# Reading a minibinder's interface with a type 1 fimbrial protein

Target, a type 1 fimbrial protein from Enterobacteriaceae: MKKIAMIVAMLTVSASGFAASGDVIGTGNQNVTGSLNSSTCAVSFPSDVTLPNITTADYASASQYGLIGNASVSAGNISFNGCTGQNVKVVINSPNNKSSNGIMAFPTLNGSNQSVVGIVLKEGISNKYVRVDGQESSNLMFTVDQDSFAIPVQVEALRASGSSMNSATSGTLSAQFTYTATYQ

Starting design, a 90-residue minibinder: PSEEIRKELLKRFQQFEDIASIPLNDVEDKDKKKMLDKAMDEFKAKVKKGEATLEDFEDLWEIFKEVFSEEDLNILKDQKEKVIAVLKQA

In silico complex, binder last:
Amino acid sequence: MKKIAMIVAMLTVSASGFAASGDVIGTGNQNVTGSLNSSTCAVSFPSDVTLPNITTADYASASQYGLIGNASVSAGNISFNGCTGQNVKVVINSPNNKSSNGIMAFPTLNGSNQSVVGIVLKEGISNKYVRVDGQESSNLMFTVDQDSFAIPVQVEALRASGSSMNSATSGTLSAQFTYTATYQ
Amino acid sequence: PSEEIRKELLKRFQQFEDIASIPLNDVEDKDKKKMLDKAMDEFKAKVKKGEATLEDFEDLWEIFKEVFSEEDLNILKDQKEKVIAVLKQA
């Protein structure tokens, strides 16, 4: 009876039709970034975000330089802590191709360059776009007046071109931004 | 104007301002860029107070015609007409 019960238990586990114990469901990478500053002033940066899905119909309906569908999301804050009385500057650079005026980063589509969808960053103090080309933005220079000072960041996808997009176009859009905070 | 019209006007003008800000970054004349930014901020302040008029927006548009190319003005045409349409309801 003990041998038959063990066989049935083993057969039941094996016949479940589910993955075996120890099978890899998946793996993933996480990038972790940060800064090491003096004990008197520290900064943290917005988190990774995923924009709402957009369609080629959303693109077609957007005005040039207008928001595509509802492709807007909060990325959280650039946060300064313990920086009261400091003059700070944030500069943002994207490794993606960029518009000539430095306001848009062009995400890759399935790893390939494209220039009809542009990603912009909007800072929530004056509600204006910022440069993403490594040059200074006048709206990202502050005299910090409180120990917890936060600059909200909104990410938007805009129609960058007057050109149409093939309605069969599909894939993953990807852009990256590097934030650098400095004393000024 | 009613609160509903004021809110719609603010929404339409914000969309107009956002779109206009993109080609404004191509403007090499820093004095013209600053002038237009200030004029847009002043008009938006009037919208928030419920004091914006069609004449105020038409005056703003004359400044746009001094600063932008015809191509850039054409990009803005649809958003301009949406703002005007709401102002005519006020």

The site on the target combines strand residues, including Lys122, Lys128 and Tyr129, with loops carrying Ser63 to Gly66, Asn101, Ile103, Met104 and Arg131. The binder meets it with helices 1, 2 and 4.

All structures and binding effects here come from computer prediction, not from experiment. Each trial alters the baseline, meaning the best design so far.

## Helix 1 and its flanking contacts

What follows from changing asparagine 25 to glutamate and aspartate 78 to glutamate? The binder's Asn25 rests against the target's Asn101 and Ile103, while its Asp78, in helix 4, has no lasting contact.

Predicted affinity rises, and both substitutions enter the baseline. Glu25 keeps the packing and adds a salt bridge to the target's Arg131, while Glu78 hydrogen-bonds to the target's Ser63. Either new contact could be responsible.

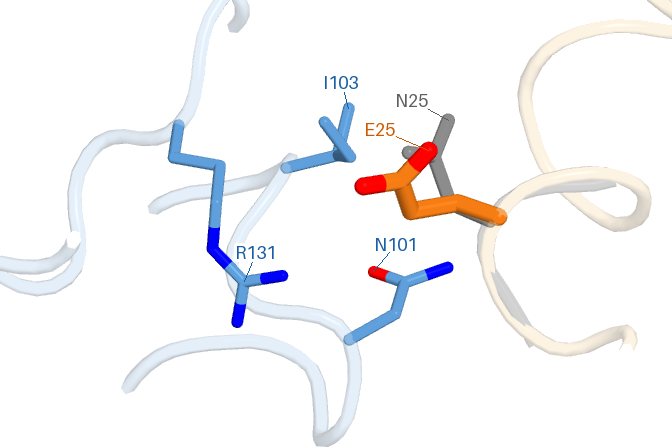
Asparagine 25 (gray) to glutamate (orange), with the target's Asn101, Ile103 and Arg131 in blue. Only one of the repeated predictions is pictured each time, with dashes for its possible hydrogen bonds; the text counts only contacts that most of the models share.

How does the binder respond to isoleucine 22 to serine with isoleucine 75 to valine? Its Ile22 nestles among the target's Tyr65, Met104 and Tyr129 and makes a backbone hydrogen bond with Asn101. Its Ile75 lies against the target's Gln64 and Tyr65.

The variant ranks far lower, with no reliable binding pose. Both side chains shrink, probably giving up hydrophobic packing, but their effects cannot be separated.

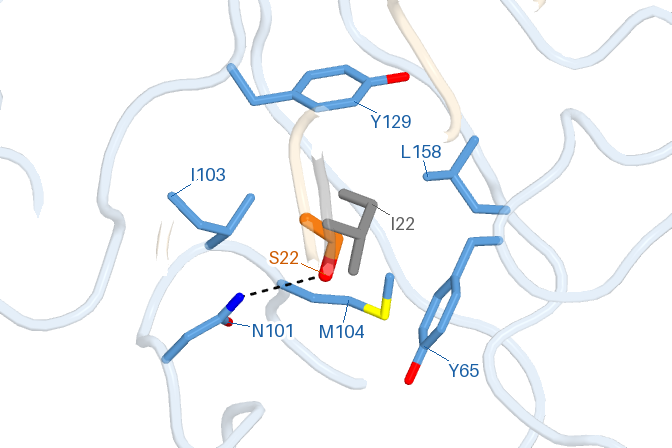
Isoleucine 22 to serine, with the target's Tyr65, Met104 and Tyr129.

What about glutamate 17 to glutamine, at a helix 1 position with no persistent target contact?

The modelled interaction gets stronger, and Gln17 is carried forward. It only grazes the target's Lys128, so the contacts do not explain the gain.

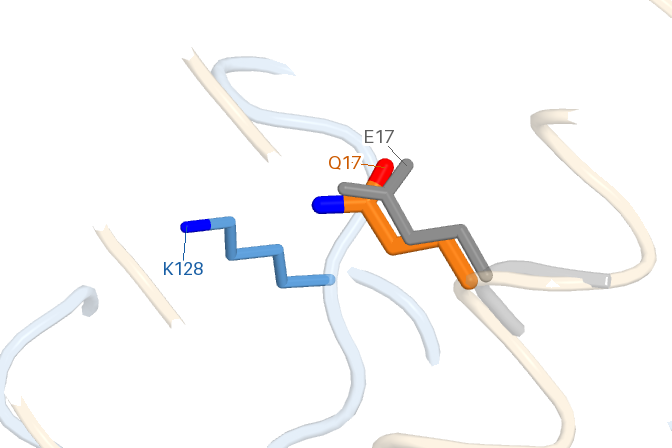
Glutamate 17 to glutamine, with the target's Lys128.

In helix 4, the binder's Gln79 hydrogen-bonds to the target's Ser63. What does glutamine 79 to lysine do?

The ranking is essentially unchanged, and the baseline stays. Lys79 just brushes Ser63, while the binder's Gln14 gains a hydrogen bond to the target's Asn127, possibly offsetting the loss.

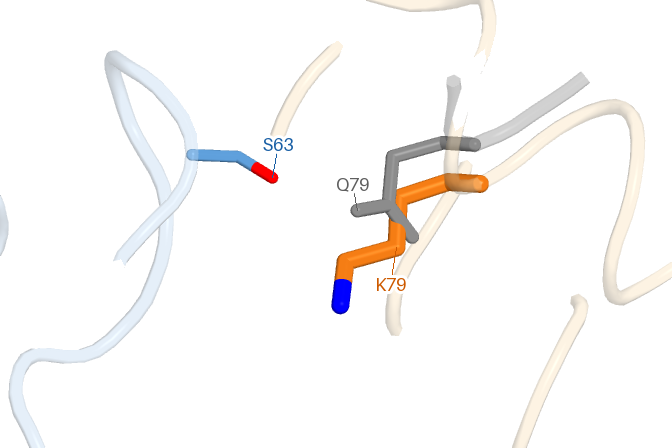
Glutamine 79 to lysine, with the target's Ser63.

## Helices 1 and 2

Suppose isoleucine 22 to alanine comes with aspartate 41 to valine: what happens? Ile22 fills the space by the target's Tyr65, Met104 and Tyr129, and Asp41, in helix 2, forms a salt bridge with the target's Lys128.

The pair is predicted to destabilize the complex greatly, and the model finds no convincing arrangement. Alanine would leave a gap and valine cannot pair with a charge, so either may be at fault.

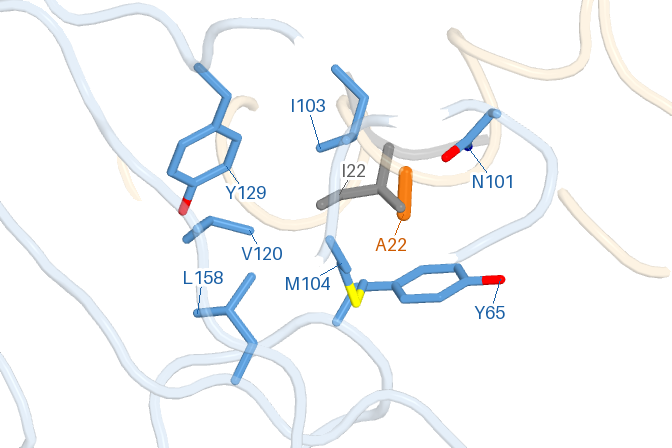
Isoleucine 22 to alanine, laid onto the baseline pose, with the target's Tyr65, Met104 and Tyr129.

How does aspartate 18 to glutamine fare? The binder's Asp18 has a salt bridge to the target's Lys122 and leans on Tyr129.

Predicted affinity falls sharply. Gln18 instead hydrogen-bonds to the backbone of the target's Asn127, and the salt bridges of the binder's Glu25 and Asp41 also vanish. The charge pair with Lys122 may help align the whole interface.

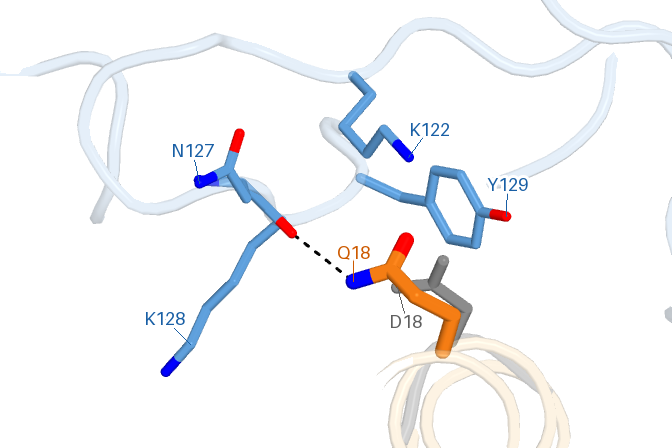
Aspartate 18 to glutamine, with the target's Lys122, Asn127 and Tyr129.

The binder's Glu25 packs against the target's Asn101 and Ile103 and pairs with Arg131. What is the effect of glutamate 25 to arginine?

This design ranks much lower and has no trustworthy pose. A positive charge facing Arg131 probably turns attraction into repulsion.

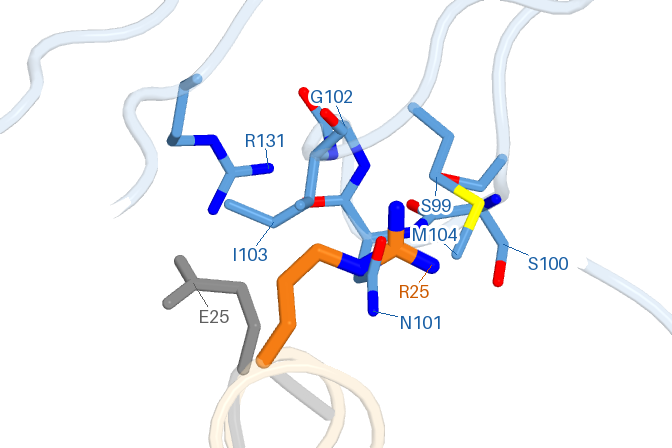
Glutamate 25 to arginine, laid onto the baseline pose, with the target's Asn101, Ile103 and Arg131.

Where do glutamine 14 to asparagine and aspartate 41 to serine lead? In the baseline, Gln14 lightly touches the target's Asn127, and Asp41 pairs with the target's Lys128.

The modelled interaction gets far weaker, and the binder's placement becomes uncertain. Losing the salt bridge is a plausible cause, though shortening residue 14 may also matter.

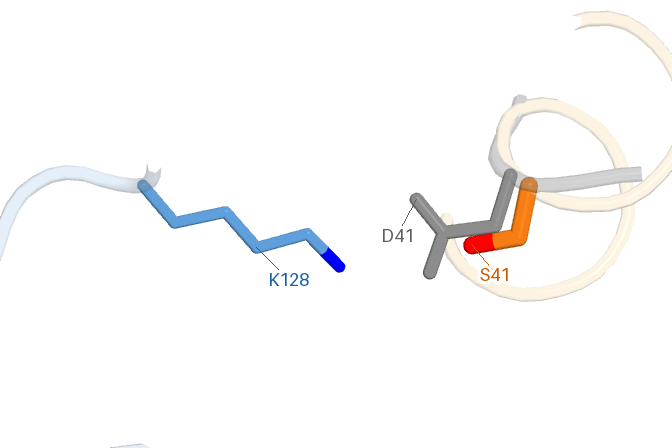
Aspartate 41 to serine, laid onto the baseline pose, with the target's Lys128.

## Around the target's Tyr65 and Asn101

The binder's Pro23 sits against the target's Tyr65. What comes of proline 23 to isoleucine?

The substitution is predicted to stabilize the complex and joins the baseline. Ile23 touches the same tyrosine. It may cover the ring better, or steady helix 1 by supplying the backbone NH that proline lacks.

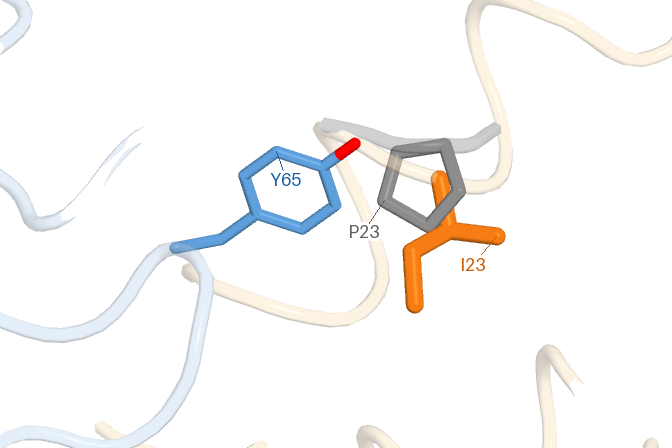
Proline 23 to isoleucine, with the target's Tyr65.

What results from isoleucine 19 to valine plus glutamate 25 to tyrosine? Ile19 covers the target's Tyr65 and Gly66, while Glu25 contacts the target's Asn101, Ile103 and Arg131.

Predicted affinity falls. Val19 no longer reaches Gly66, and Tyr25 touches all three former partners but makes no salt bridge. Either loss could outweigh the new packing of the binder's Ile22 against the target's Ile103.

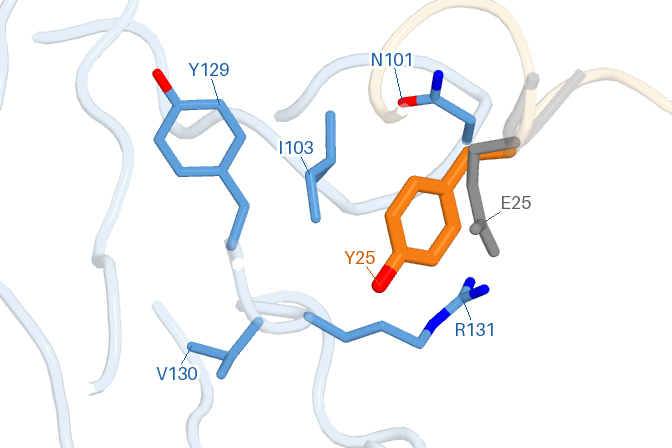
Glutamate 25 to tyrosine, with the target's Asn101, Ile103 and Arg131.

How do aspartate 26 to serine and glutamate 78 to tryptophan compare with the baseline? Asp26 both packs against and hydrogen-bonds to the target's Asn101, and Glu78 hydrogen-bonds to the target's Ser63.

The variant ranks about level and is not adopted. Ser26 keeps the hydrogen bond, Trp78 hardly meets Ser63, and the binder's Asp37 gains a salt bridge to the target's Lys128. Both positions seem tolerant, although opposing effects could be cancelling.

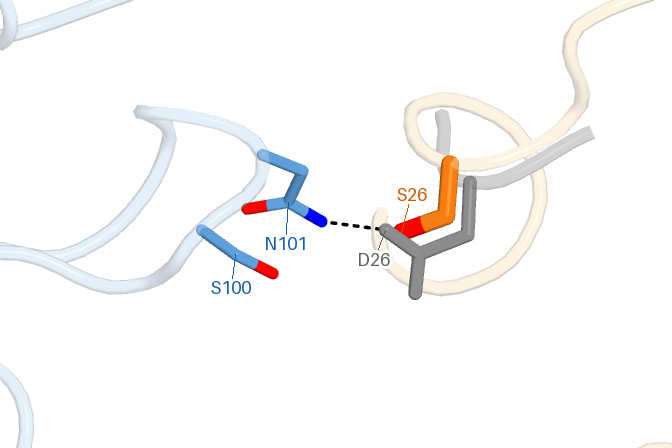
Aspartate 26 to serine, with the target's Ser100 and Asn101.

## Helices 1 and 4

What does the model make of aspartate 18 to threonine with isoleucine 75 to leucine? Asp18 pairs with the target's Lys122, touches Tyr129 and lies near the like-charged Glu156. Ile75 rests on the target's Gln64 and Tyr65.

The design ranks far lower, without a dependable pose. Removing the charge at 18 could suffice, as the glutamine trial suggests, so leucine's share is unknown.

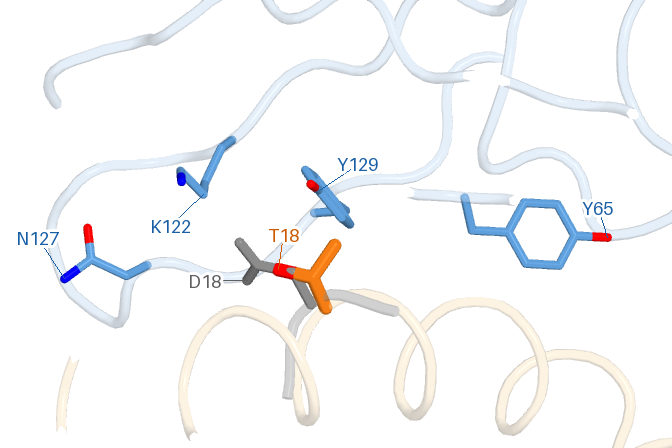
Aspartate 18 to threonine, with the target's Lys122 and Tyr129.

And isoleucine 22 to methionine with isoleucine 75 to alanine? Both isoleucines contact the target's Tyr65, with Ile22 also reaching Met104 and Tyr129, and Ile75 reaching Gln64.

Predicted affinity falls steeply, and no credible pose emerges. One side chain lengthens and the other shrinks, and either could spoil the fit around Tyr65.

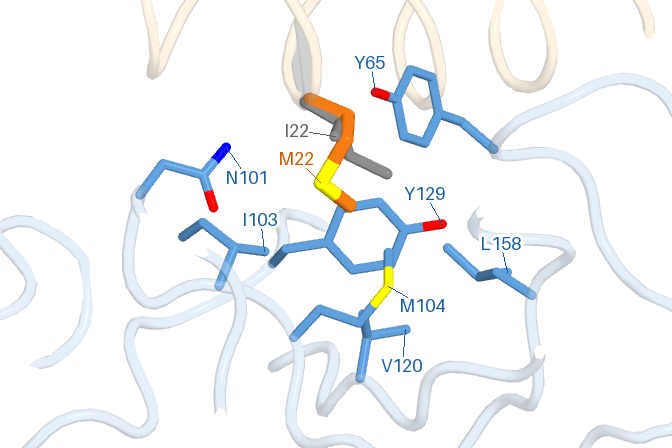
Isoleucine 22 to methionine, with the target's Tyr65, Met104 and Tyr129.

The binder's Glu78 hydrogen-bonds to the target's Ser63. How does glutamate 78 to arginine turn out?

The modelled interaction holds roughly steady, so Glu78 remains. Arg78 packs against Ser63, hydrogen-bonds to it and also bonds to the backbone of the target's Ser61. Charge seems to matter little beside this uncharged stretch of loop.

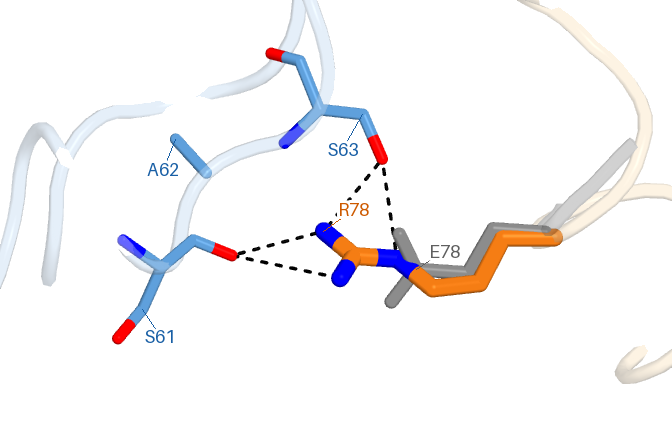
Glutamate 78 to arginine, with the target's Ser61, Ala62 and Ser63.

## The contact face of helix 1

What happens with glutamate 25 to phenylalanine and aspartate 26 to histidine? Both original residues touch the target's Asn101, Asp26 through a hydrogen bond, and Glu25 also meets Ile103 and pairs with Arg131.

Together they are predicted to destabilize the complex severely. Phe25 keeps the packing but loses the salt bridge, and His26 only skims the target's Ser100 and Asn101. The binder's Ile22 gains contact with Ile103, which apparently cannot replace the two polar links.

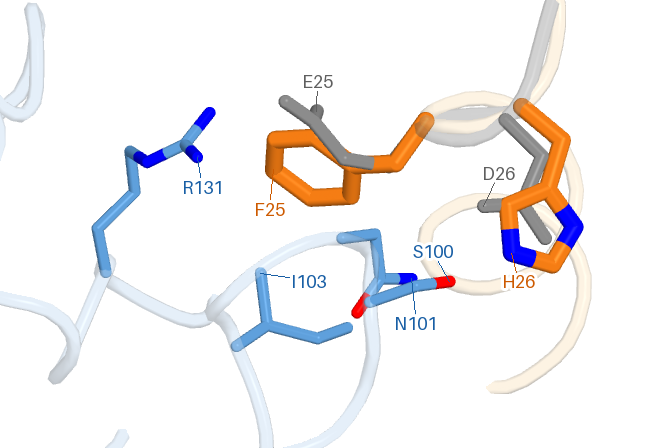
Glutamate 25 to phenylalanine and aspartate 26 to histidine, with the target's Ser100, Asn101, Ile103 and Arg131.

What does isoleucine 22 to methionine do alone? Ile22 packs among the target's Tyr65, Met104 and Tyr129, with a backbone hydrogen bond to Asn101.

It ranks much lower. Met22 keeps those contacts and adds the target's Ile103, but the binder's Glu25 loses its salt bridge and Asp26 its packing on Asn101. The longer chain may displace its neighbours, suggesting that shape matters here as well as hydrophobicity.

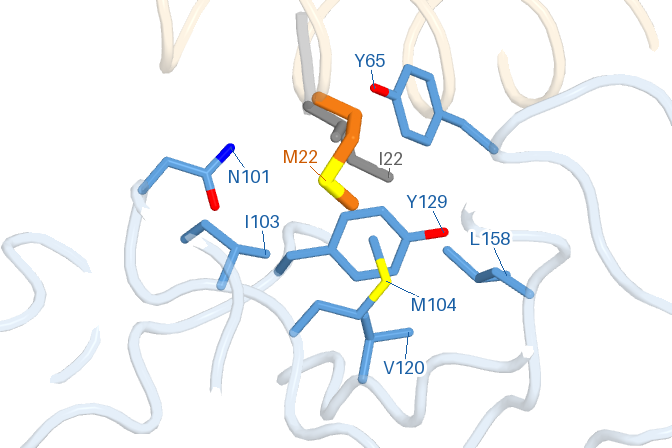
Isoleucine 22 to methionine, with the target's Tyr65, Asn101, Ile103, Met104 and Tyr129.

The binder's Ile19 lies over the target's Tyr65 and Gly66. What follows from isoleucine 19 to arginine?

The modelled interaction gets weaker. Arg19 still touches Tyr65 and hydrogen-bonds to the target's Ser63, but it leaves Gly66, and the binder's Ile75 loses the target's Gln64. A long, charged chain probably fits this patch less snugly.

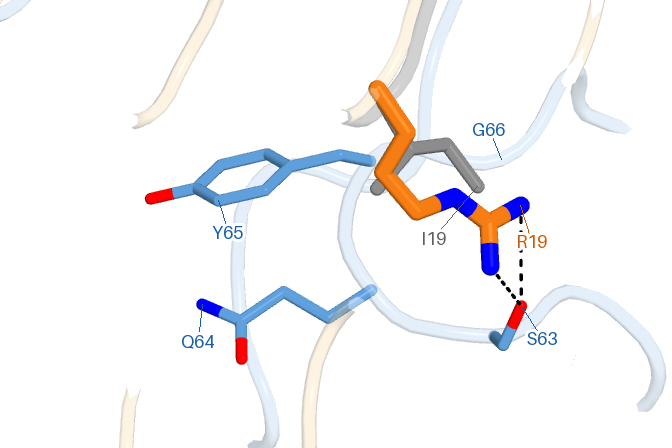
Isoleucine 19 to arginine, with the target's Ser63, Gln64, Tyr65 and Gly66.

## The whole interface

The best design carries glutamate 17 to glutamine, proline 23 to isoleucine, asparagine 25 to glutamate and aspartate 78 to glutamate. It ranks far higher than the start, and its interface is predicted with confidence.

Its sequence: PSEEIRKELLKRFQQFQDIASIILEDVEDKDKKKMLDKAMDEFKAKVKKGEATLEDFEDLWEIFKEVFSEEDLNILKEQKEKVIAVLKQA

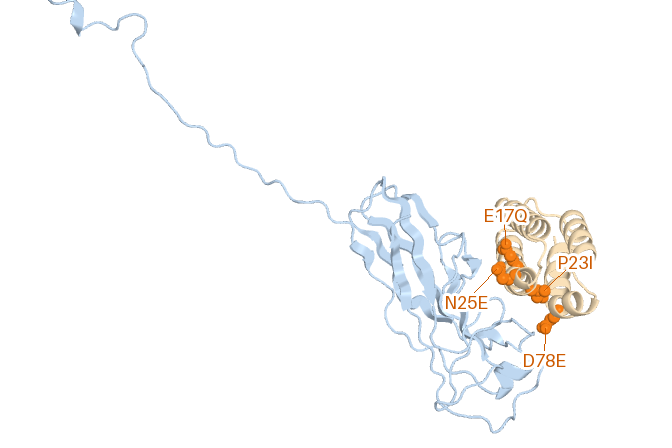
The final complex, with the target pale blue, the binder pale orange and side chains that differ from the start as orange spheres.

The predictions favor a hydrophobic centre, with isoleucines at binder positions 19, 22 and 23 gathered around the target's Tyr65. Ile22, which also meets Met104 and Tyr129, appears particularly sensitive to shape. The binder's Ile75 adds to this patch, though it is never changed alone.

Around that centre, they favor acidic binder residues facing the target's positive charges: Asp18 at Lys122, Glu25 at Arg131 and, on less direct evidence, Asp41 at Lys128. A small hydrogen-bonding residue at binder position 26 suits the target's Asn101, and glutamine is preferred to glutamate at 17. Positions 78 and 79, by the target's Ser63, look more permissive.

The changes to avoid are resizing Ile22, putting arginine at 19, and neutralizing or reversing the charges that form the salt bridges, even where the replacement makes new contacts.